The target was a DUF1508 domain-containing protein from Methylobacterium.

Target sequence: MSNRPFPSYWMYKDNKGEWRWTYHASNGLAISVSSEGYKRRSDCERSIEIMKGSHNSPTWMPSDLLHAA

Starting minibinder sequence: SNKRLIAMFKELLILTRKLLQPDSTVKDNANVLDAMLDIIDFAEDAGIDRIRIQLSDLFSELIRSTSKEAQYNAAKKVEKYALEQIKELKAAS

In silico complex, binder last:
């Protein structure tokens, strides 16, 4: 039985042996994934750390969408 | 051997069928993913590339599911694969 609670990042290896991650919300469904497979585990881990530090990153949008309600 | 691998697929089948139920939980999802990893690890150590590759594809589909519908569809494929492997492994024994 699994002891890996959500929400969390889950790292795994794909069928090519490359590293990927998936972030699951508390309902167990994926809401974000790594963009590509990483050949080195450390690069995949670094991408997770970047995501963990992103809380102050701005959100940009095209100007024409600023008027959408 | 085949006996051990059959037992692992039978366990995966049981857990997958629990996940397919309407009342399944996030823990049921995690249990299937872990059981799949156990078989993938066994197949890697034993040099069984067919199972390692095919189950890794199914694992990736399940773990990346963004909706209950996608999760159900991925789990149905896992159920089918487990049934097929149990049949094939028994026939080869």
């Amino acid at each position: 039985m699994s002891n890996r609670p959500f929400p969390s990042y889950w790292m795994y290896k794909d069928n090519k042996g490359e590293w990927r991650w998936t972030y699951h919300a508390s309902n167990g469904l994926a809401i974000s994934v790594s963009s590509e497979g990483y050949k080195r585990r450390s690069d995949c881990e670094r991408s997770i750390e970047i995501m963990k530090g992103s809380h102050n990153s701005p959100t940009w949008m095209p100007s024409d969408l600023l008027h959408a309600a | 051997s085949n006996k051990r691998l059959i037992a692992m697929f039978k366990e995966l089948l049981i857990l997958t069928r629990k996940l397919l139920q309407p009342d399944s939980t996030v823990k049921d999802n995690a249990n299937v993913l872990d059981a799949m990893l156990d078989i993938i690890d066994f197949a890697e150590d034993a040099g069984i590339d067919r199972i390692r590759i095919q189950l890794s594809d199914l694992f990736s589909e399940l773990i990346r599911s963004t909706s209950k519908e996608a999760q159900y569809n991925a789990a149905k494929k896992v159920e089918k694969y487990a049934l097929e492997q149990i049949k094939e492994l028994k026939a080869a024994s």

All structures and binding changes described here were predicted by computation, and none was observed in an experiment.

Round 1 tried Arg64Tyr in binder helix 3, and the predicted binding verdict was unfavorable. The arginine had rested against target Val33, close to the like charge of target Arg20. Tyrosine removed that possible repulsion, but the variant could not be placed reliably on the target, so the cause of the loss was unclear. The starting design remained the parent.

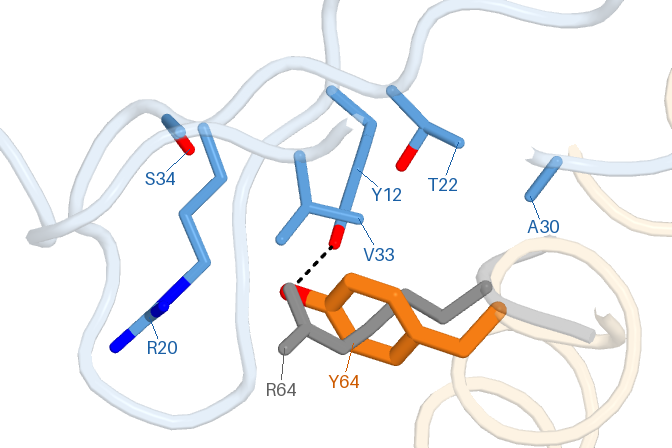
Arg64Tyr, with the old side chain in gray, the new one in orange, and target residues including Arg20 and Val33 in blue. These views use one predicted model apiece and draw its polar contacts as dashes; the text counts only contacts that most of the models share.

Carrying Leu37Gln in helix 2, the round 2 binder was predicted to attach far more firmly, and it became the parent. The leucine had only grazed target Arg4, and the glutamine only grazed target Tyr12, while binder Ala30 gained packing against target Phe6. A polar side chain may have suited this edge of the interface or let the helix settle differently, but such light contacts did not explain so large a gain.

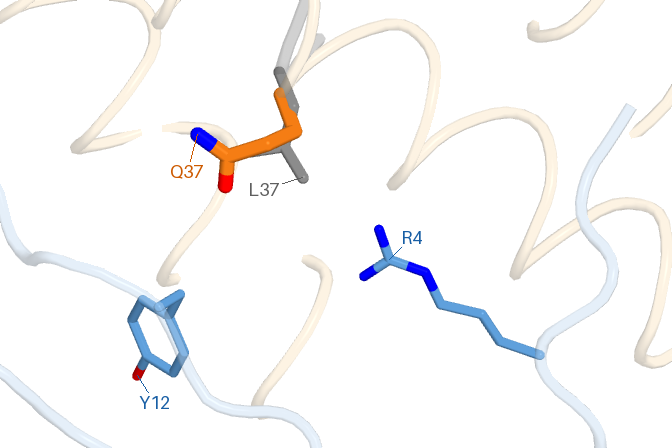
Leu37Gln, with target Arg4 and Tyr12.

Round 3 paired Arg4Glu in binder helix 1 with Thr66Ser in the loop after helix 3, a change computed to be roughly neutral for affinity. Binder position 4 made no lasting target contact with either charge. Thr66 had packed against target Ala30, whereas serine, a methyl group smaller, just brushed target Leu29 and Ala30. The parent was kept.

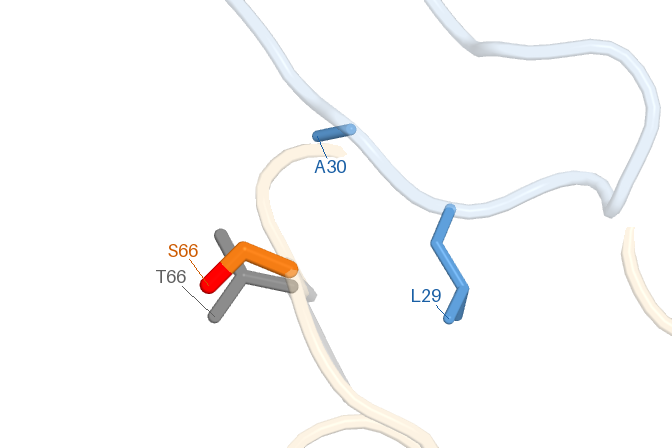
Thr66Ser, with target Leu29 and Ala30.

In the round 4 variant, combining Ser60Asp in helix 3 with Thr66Ser, predicted recognition of the target was better. Ser60 had scarcely reached target Tyr12 and Asp14. Aspartate packed against Tyr12, hydrogen-bonded to it and formed a salt bridge with target Arg20, while Ser66 again made only light contact. A carboxylate beside a hydroxyl and a positive charge offered a plausible explanation, although Ser60Asp was never tested alone. Both mutations were carried forward.

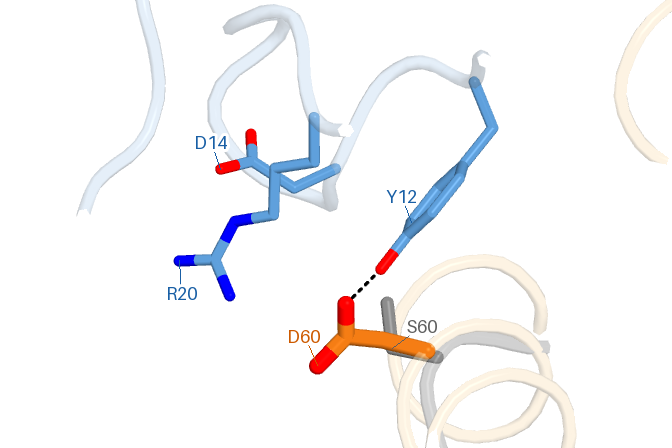
Ser60Asp, with target Tyr12, Asp14 and Arg20.

Against this parent, Lys68Leu in helix 4 lost on predicted affinity in round 5 and was dropped. Both side chains lay against target Leu29, so the more hydrophobic leucine found no new partner. Elsewhere, binder Lys27 and Asn29 lost their hydrogen bonds to the backbone of target Ser2 and Gly28, respectively, suggesting a shift in how helix 2 sat.

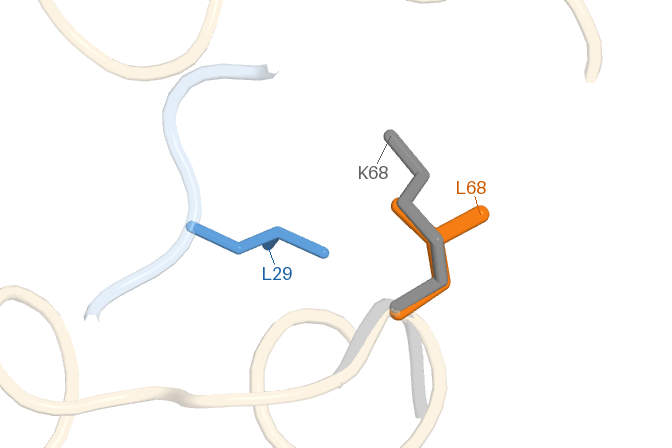
Lys68Leu, with target Leu29.

As for the loop mutation Ser65Thr in round 6, the modelled binder held the target about as tightly as the parent, which stayed in place. Either residue hydrogen-bonded to target Ala30 from backbone to backbone, an interaction that need not depend on the side chain. Binder Lys68 lost its packing against target Leu29 at no evident cost.

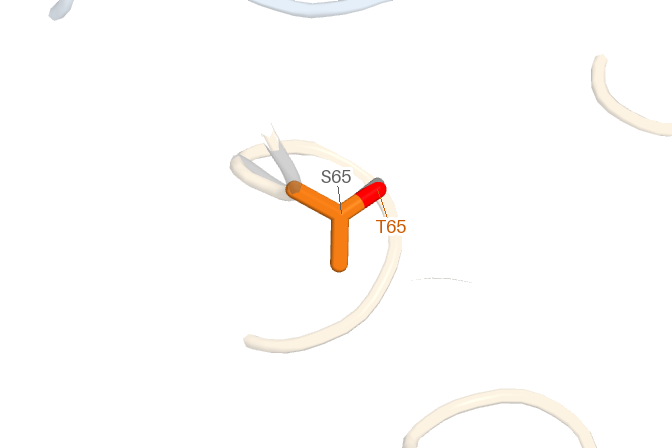
Ser65Thr, with no target residue near enough to be drawn.

Round 7 combined Lys27Phe in helix 2 with Ile63Leu in helix 3, and the computed verdict on binding was strongly unfavorable. Lys27 had lain against target Met1 and hydrogen-bonded to the backbone of target Ser2. Ile63 had nestled among target Trp10, Tyr12, Thr22 and His24, with a backbone hydrogen bond to His24. Leucine branches differently and may have fitted those strands poorly, but no dependable bound structure emerged, and neither mutation could be blamed alone. Both were discarded.

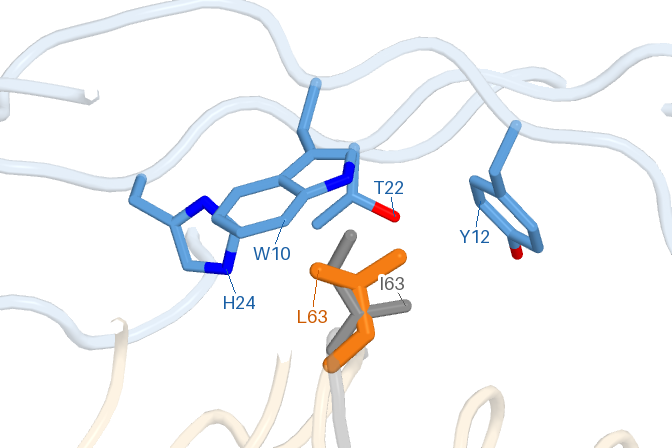
Ile63Leu, with target Trp10, Tyr12, Thr22 and His24.

With Asn29Tyr in helix 2, the round 8 binder was expected to attach more firmly, and it became the parent. Asparagine had hydrogen-bonded to the backbone of target Gly28. Tyrosine packed against target Phe6, His24 and Gly28 and hydrogen-bonded to His24. The backbone hydrogen bond of binder Ile63 moved from target His24 to Thr22. The broad ring and its polar tip apparently outweighed the loss of binder Val26's packing against target Gly28 and binder Lys27's bond to target Ser2.

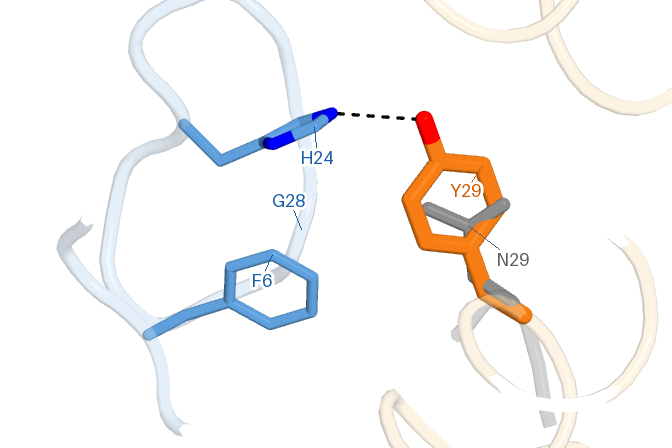
Asn29Tyr, with target Phe6, His24 and Gly28.

In round 9, Ser56Asn in helix 3 was an affinity-reducing change in the modelled complex and was not kept. Both residues touched target Asn15, but binder Asp57 stopped packing against that residue, and binder Asp60 stopped packing against target Tyr12. The larger amide may have pushed this stretch of helix away from the target.

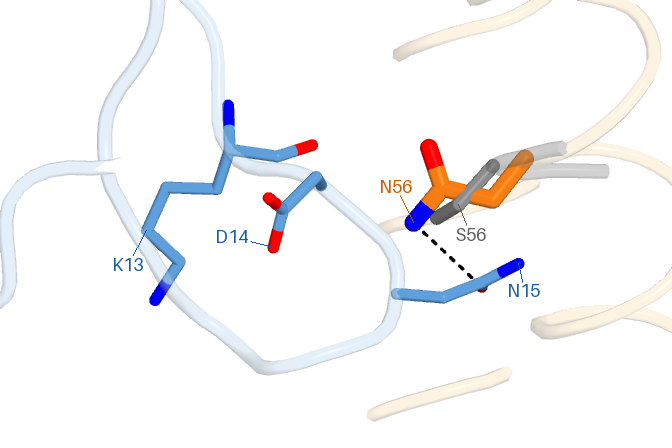
Ser56Asn, with target Lys13, Asp14 and Asn15.

In the Gln71Pro variant of round 10, computed recognition of the target was far poorer, and the parent stood. This helix 4 glutamine had only skimmed target Gly28 and Leu29, and proline made no persistent contact. Binder Tyr29 lost its packing against target Gly28, and binder Ile63's backbone bond returned to target His24. Proline lacks the amide hydrogen used in helical bonding, so a distorted helix seemed a likelier cause than the loss of glutamine's light contacts.

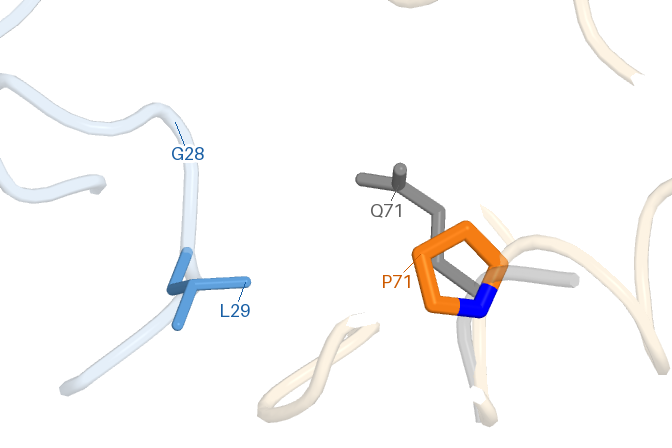
Gln71Pro, with target Gly28 and Leu29.

Against the parent, Asp34Asn in helix 2 roughly tied on predicted affinity in round 11 and was not adopted. Aspartate had hydrogen-bonded to target Ser2, packed against target Arg4 and Trp10, and formed a salt bridge with that arginine. The neutral amide kept only the Trp10 contact, and binder Asn31 also lost its bond to Ser2. New contacts may have compensated: binder Ala30 met target Pro5, and binder Gln71 bonded to the backbone of target Gly28.

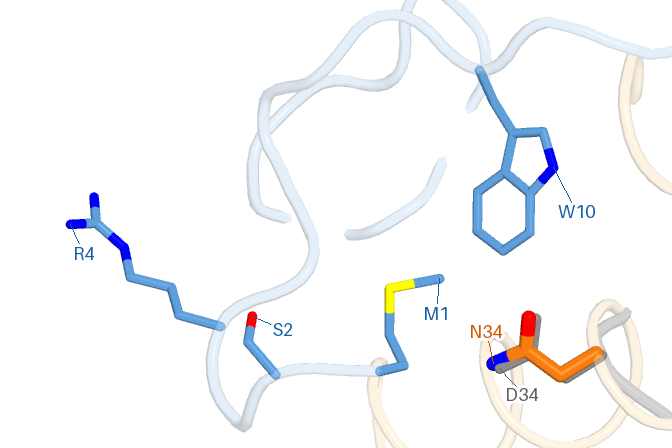
Asp34Asn, with target Met1, Ser2, Arg4 and Trp10.

As for Arg52Phe with Ile63Tyr, both in helix 3, the round 12 variant was predicted to bind far more loosely and was set aside. Arg52 had hydrogen-bonded to the backbone of target Asn15, which a phenylalanine side chain cannot do. Tyrosine may also have been too bulky for Ile63's place among the target's strand residues. The variant's position on the target was too uncertain to check either idea.

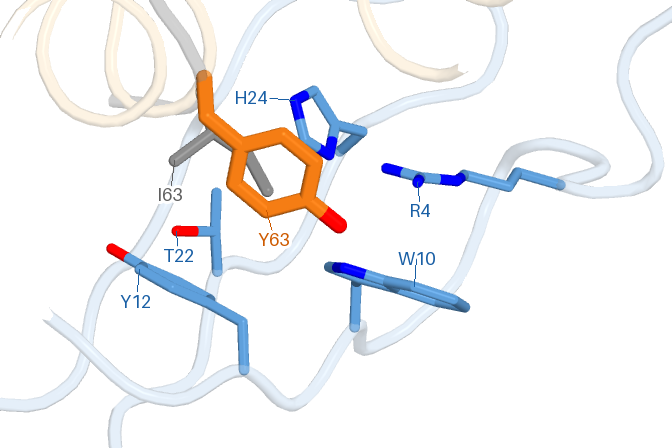
Ile63Tyr, with target residues including Trp10, Tyr12, Thr22 and His24.

For Tyr29Thr in helix 2 together with Phe59Trp in helix 3, the predicted binding verdict in round 13 was strongly unfavorable. Threonine was probably too short to span target Phe6, His24 and Gly28 as tyrosine had, and tryptophan may have crowded target Tyr12, against which Phe59 had rested. No trustworthy complex was obtained, and the two effects could not be separated. The parent was retained.

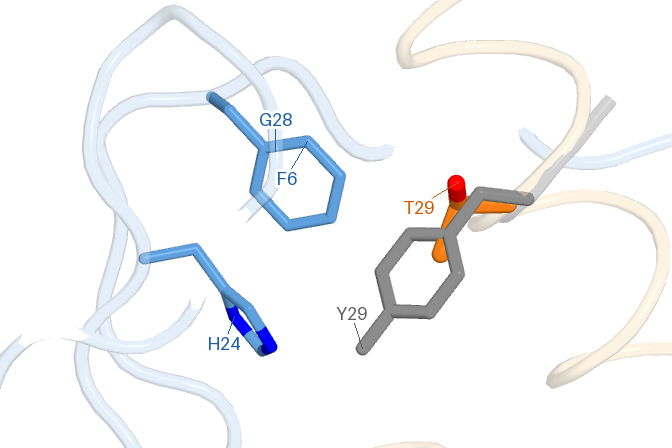
Tyr29Thr, with target Phe6, His24 and Gly28.

Carrying Asn31Ser in helix 2 and Lys68Tyr in helix 4, the round 14 binder was expected to attach about as firmly as the parent. Serine preserved the hydrogen bond to the backbone of target Ser2 but gave up packing against target Met1. Tyrosine settled against target Leu29, which lysine by then only brushed. These changes may have cancelled or simply mattered little, and neither was kept.

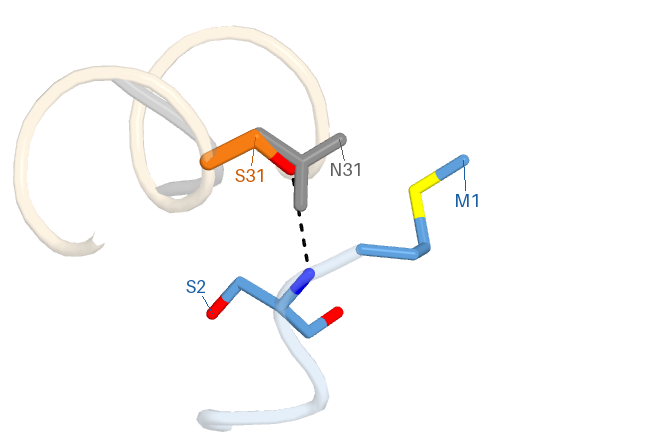
Asn31Ser, with target Met1 and Ser2.

Round 15 joined Asp57Arg in helix 3 to Lys68Thr in helix 4, an approximately affinity-neutral change in the computed complex. Arginine stayed against target Asn15 without the hydrogen bond that aspartate had made, and threonine packed against target Leu29. Neither original charge appeared essential, at least in this combination. The parent was unchanged.

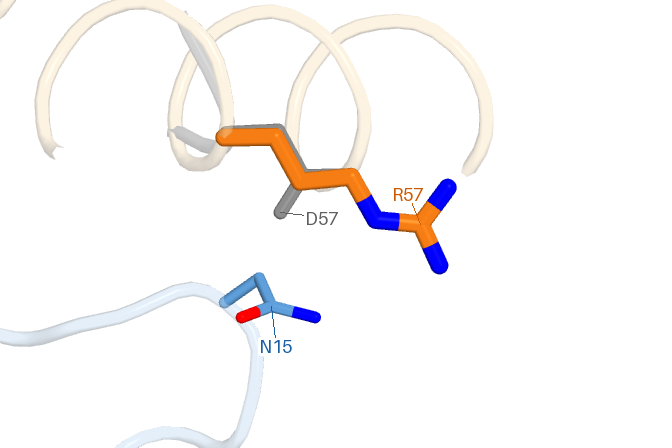
Asp57Arg, with target Asn15.

In the round 16 variant, with Ala30Phe and Glu44Thr in binder helix 2, predicted recognition was far poorer. Phenylalanine kept alanine's contacts with target Phe6 and Trp10 and also reached target Arg4, while threonine lost glutamate's salt bridge to target Lys13. Binder Val26 and Tyr29 lost packing against target Asn27 and Gly28, respectively, and binder Asn31 lost its bond to target Ser2. The ring may have wedged the helix outward, but the missing salt bridge could also have contributed. Neither mutation was kept.

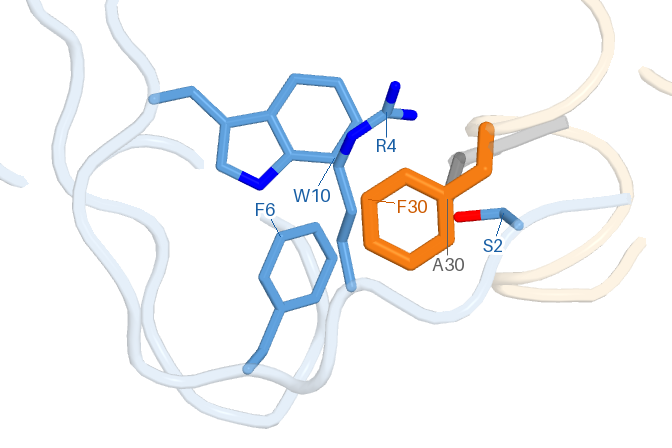
Ala30Phe, with target Ser2, Arg4, Phe6 and Trp10.

The best design was the one from round 8, carrying Asn29Tyr, Leu37Gln, Ser60Asp and Thr66Ser. It was predicted to bind far better than the start, and its interface was modelled with confidence.

Final sequence: SNKRLIAMFKELLILTRKLLQPDSTVKDYANVLDAMQDIIDFAEDAGIDRIRIQLSDLFDELIRSSSKEAQYNAAKKVEKYALEQIKELKAAS

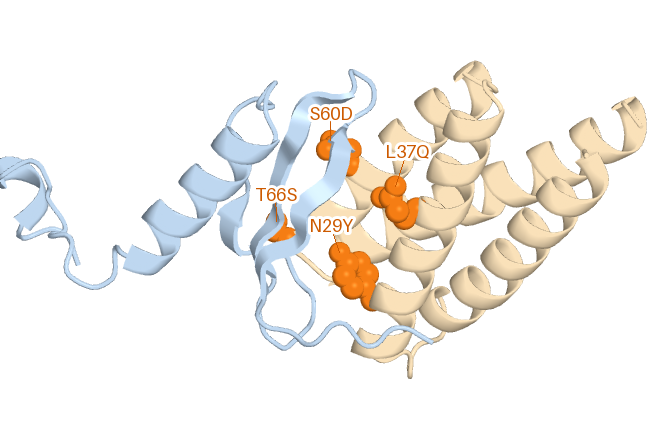
The whole final complex, with the target in pale blue, the binder in pale orange and the side chains that differ from the start as orange spheres.

Overall, the predictions favored a binder that laid helices 2 and 3 across the target's aromatic residues. On helix 2, that meant tyrosine at 29 against target Phe6 and His24, a small alanine at 30 against target Phe6 and Trp10, and leucine at 33 on Trp10. On helix 3, it meant phenylalanine at 59 against target Tyr12 and isoleucine at 63 among target Trp10, Tyr12, Thr22 and His24. Around this core, they favored polar glutamine at binder position 37, small serine at 56, arginine at 64, and aspartate at 60 facing target Tyr12 and Arg20, introduced alongside serine at 66. Binder Glu44 and Arg52 added polar links to target Lys13 and Asn15, though their individual worth was untested.

Binder positions 4, 31, 34, 57 and 65 tolerated the substitutions tried, several only as parts of pairs. The predictions argued against proline at 71, asparagine at 56, tyrosine at 64 and leucine at 68, although position 68 accepted tyrosine or threonine in combination with other mutations. Every pair that replaced binder Tyr29, Ala30, Phe59 or Ile63 was predicted to bind far worse, which favored leaving that core intact even though no single mutation could be assigned the loss.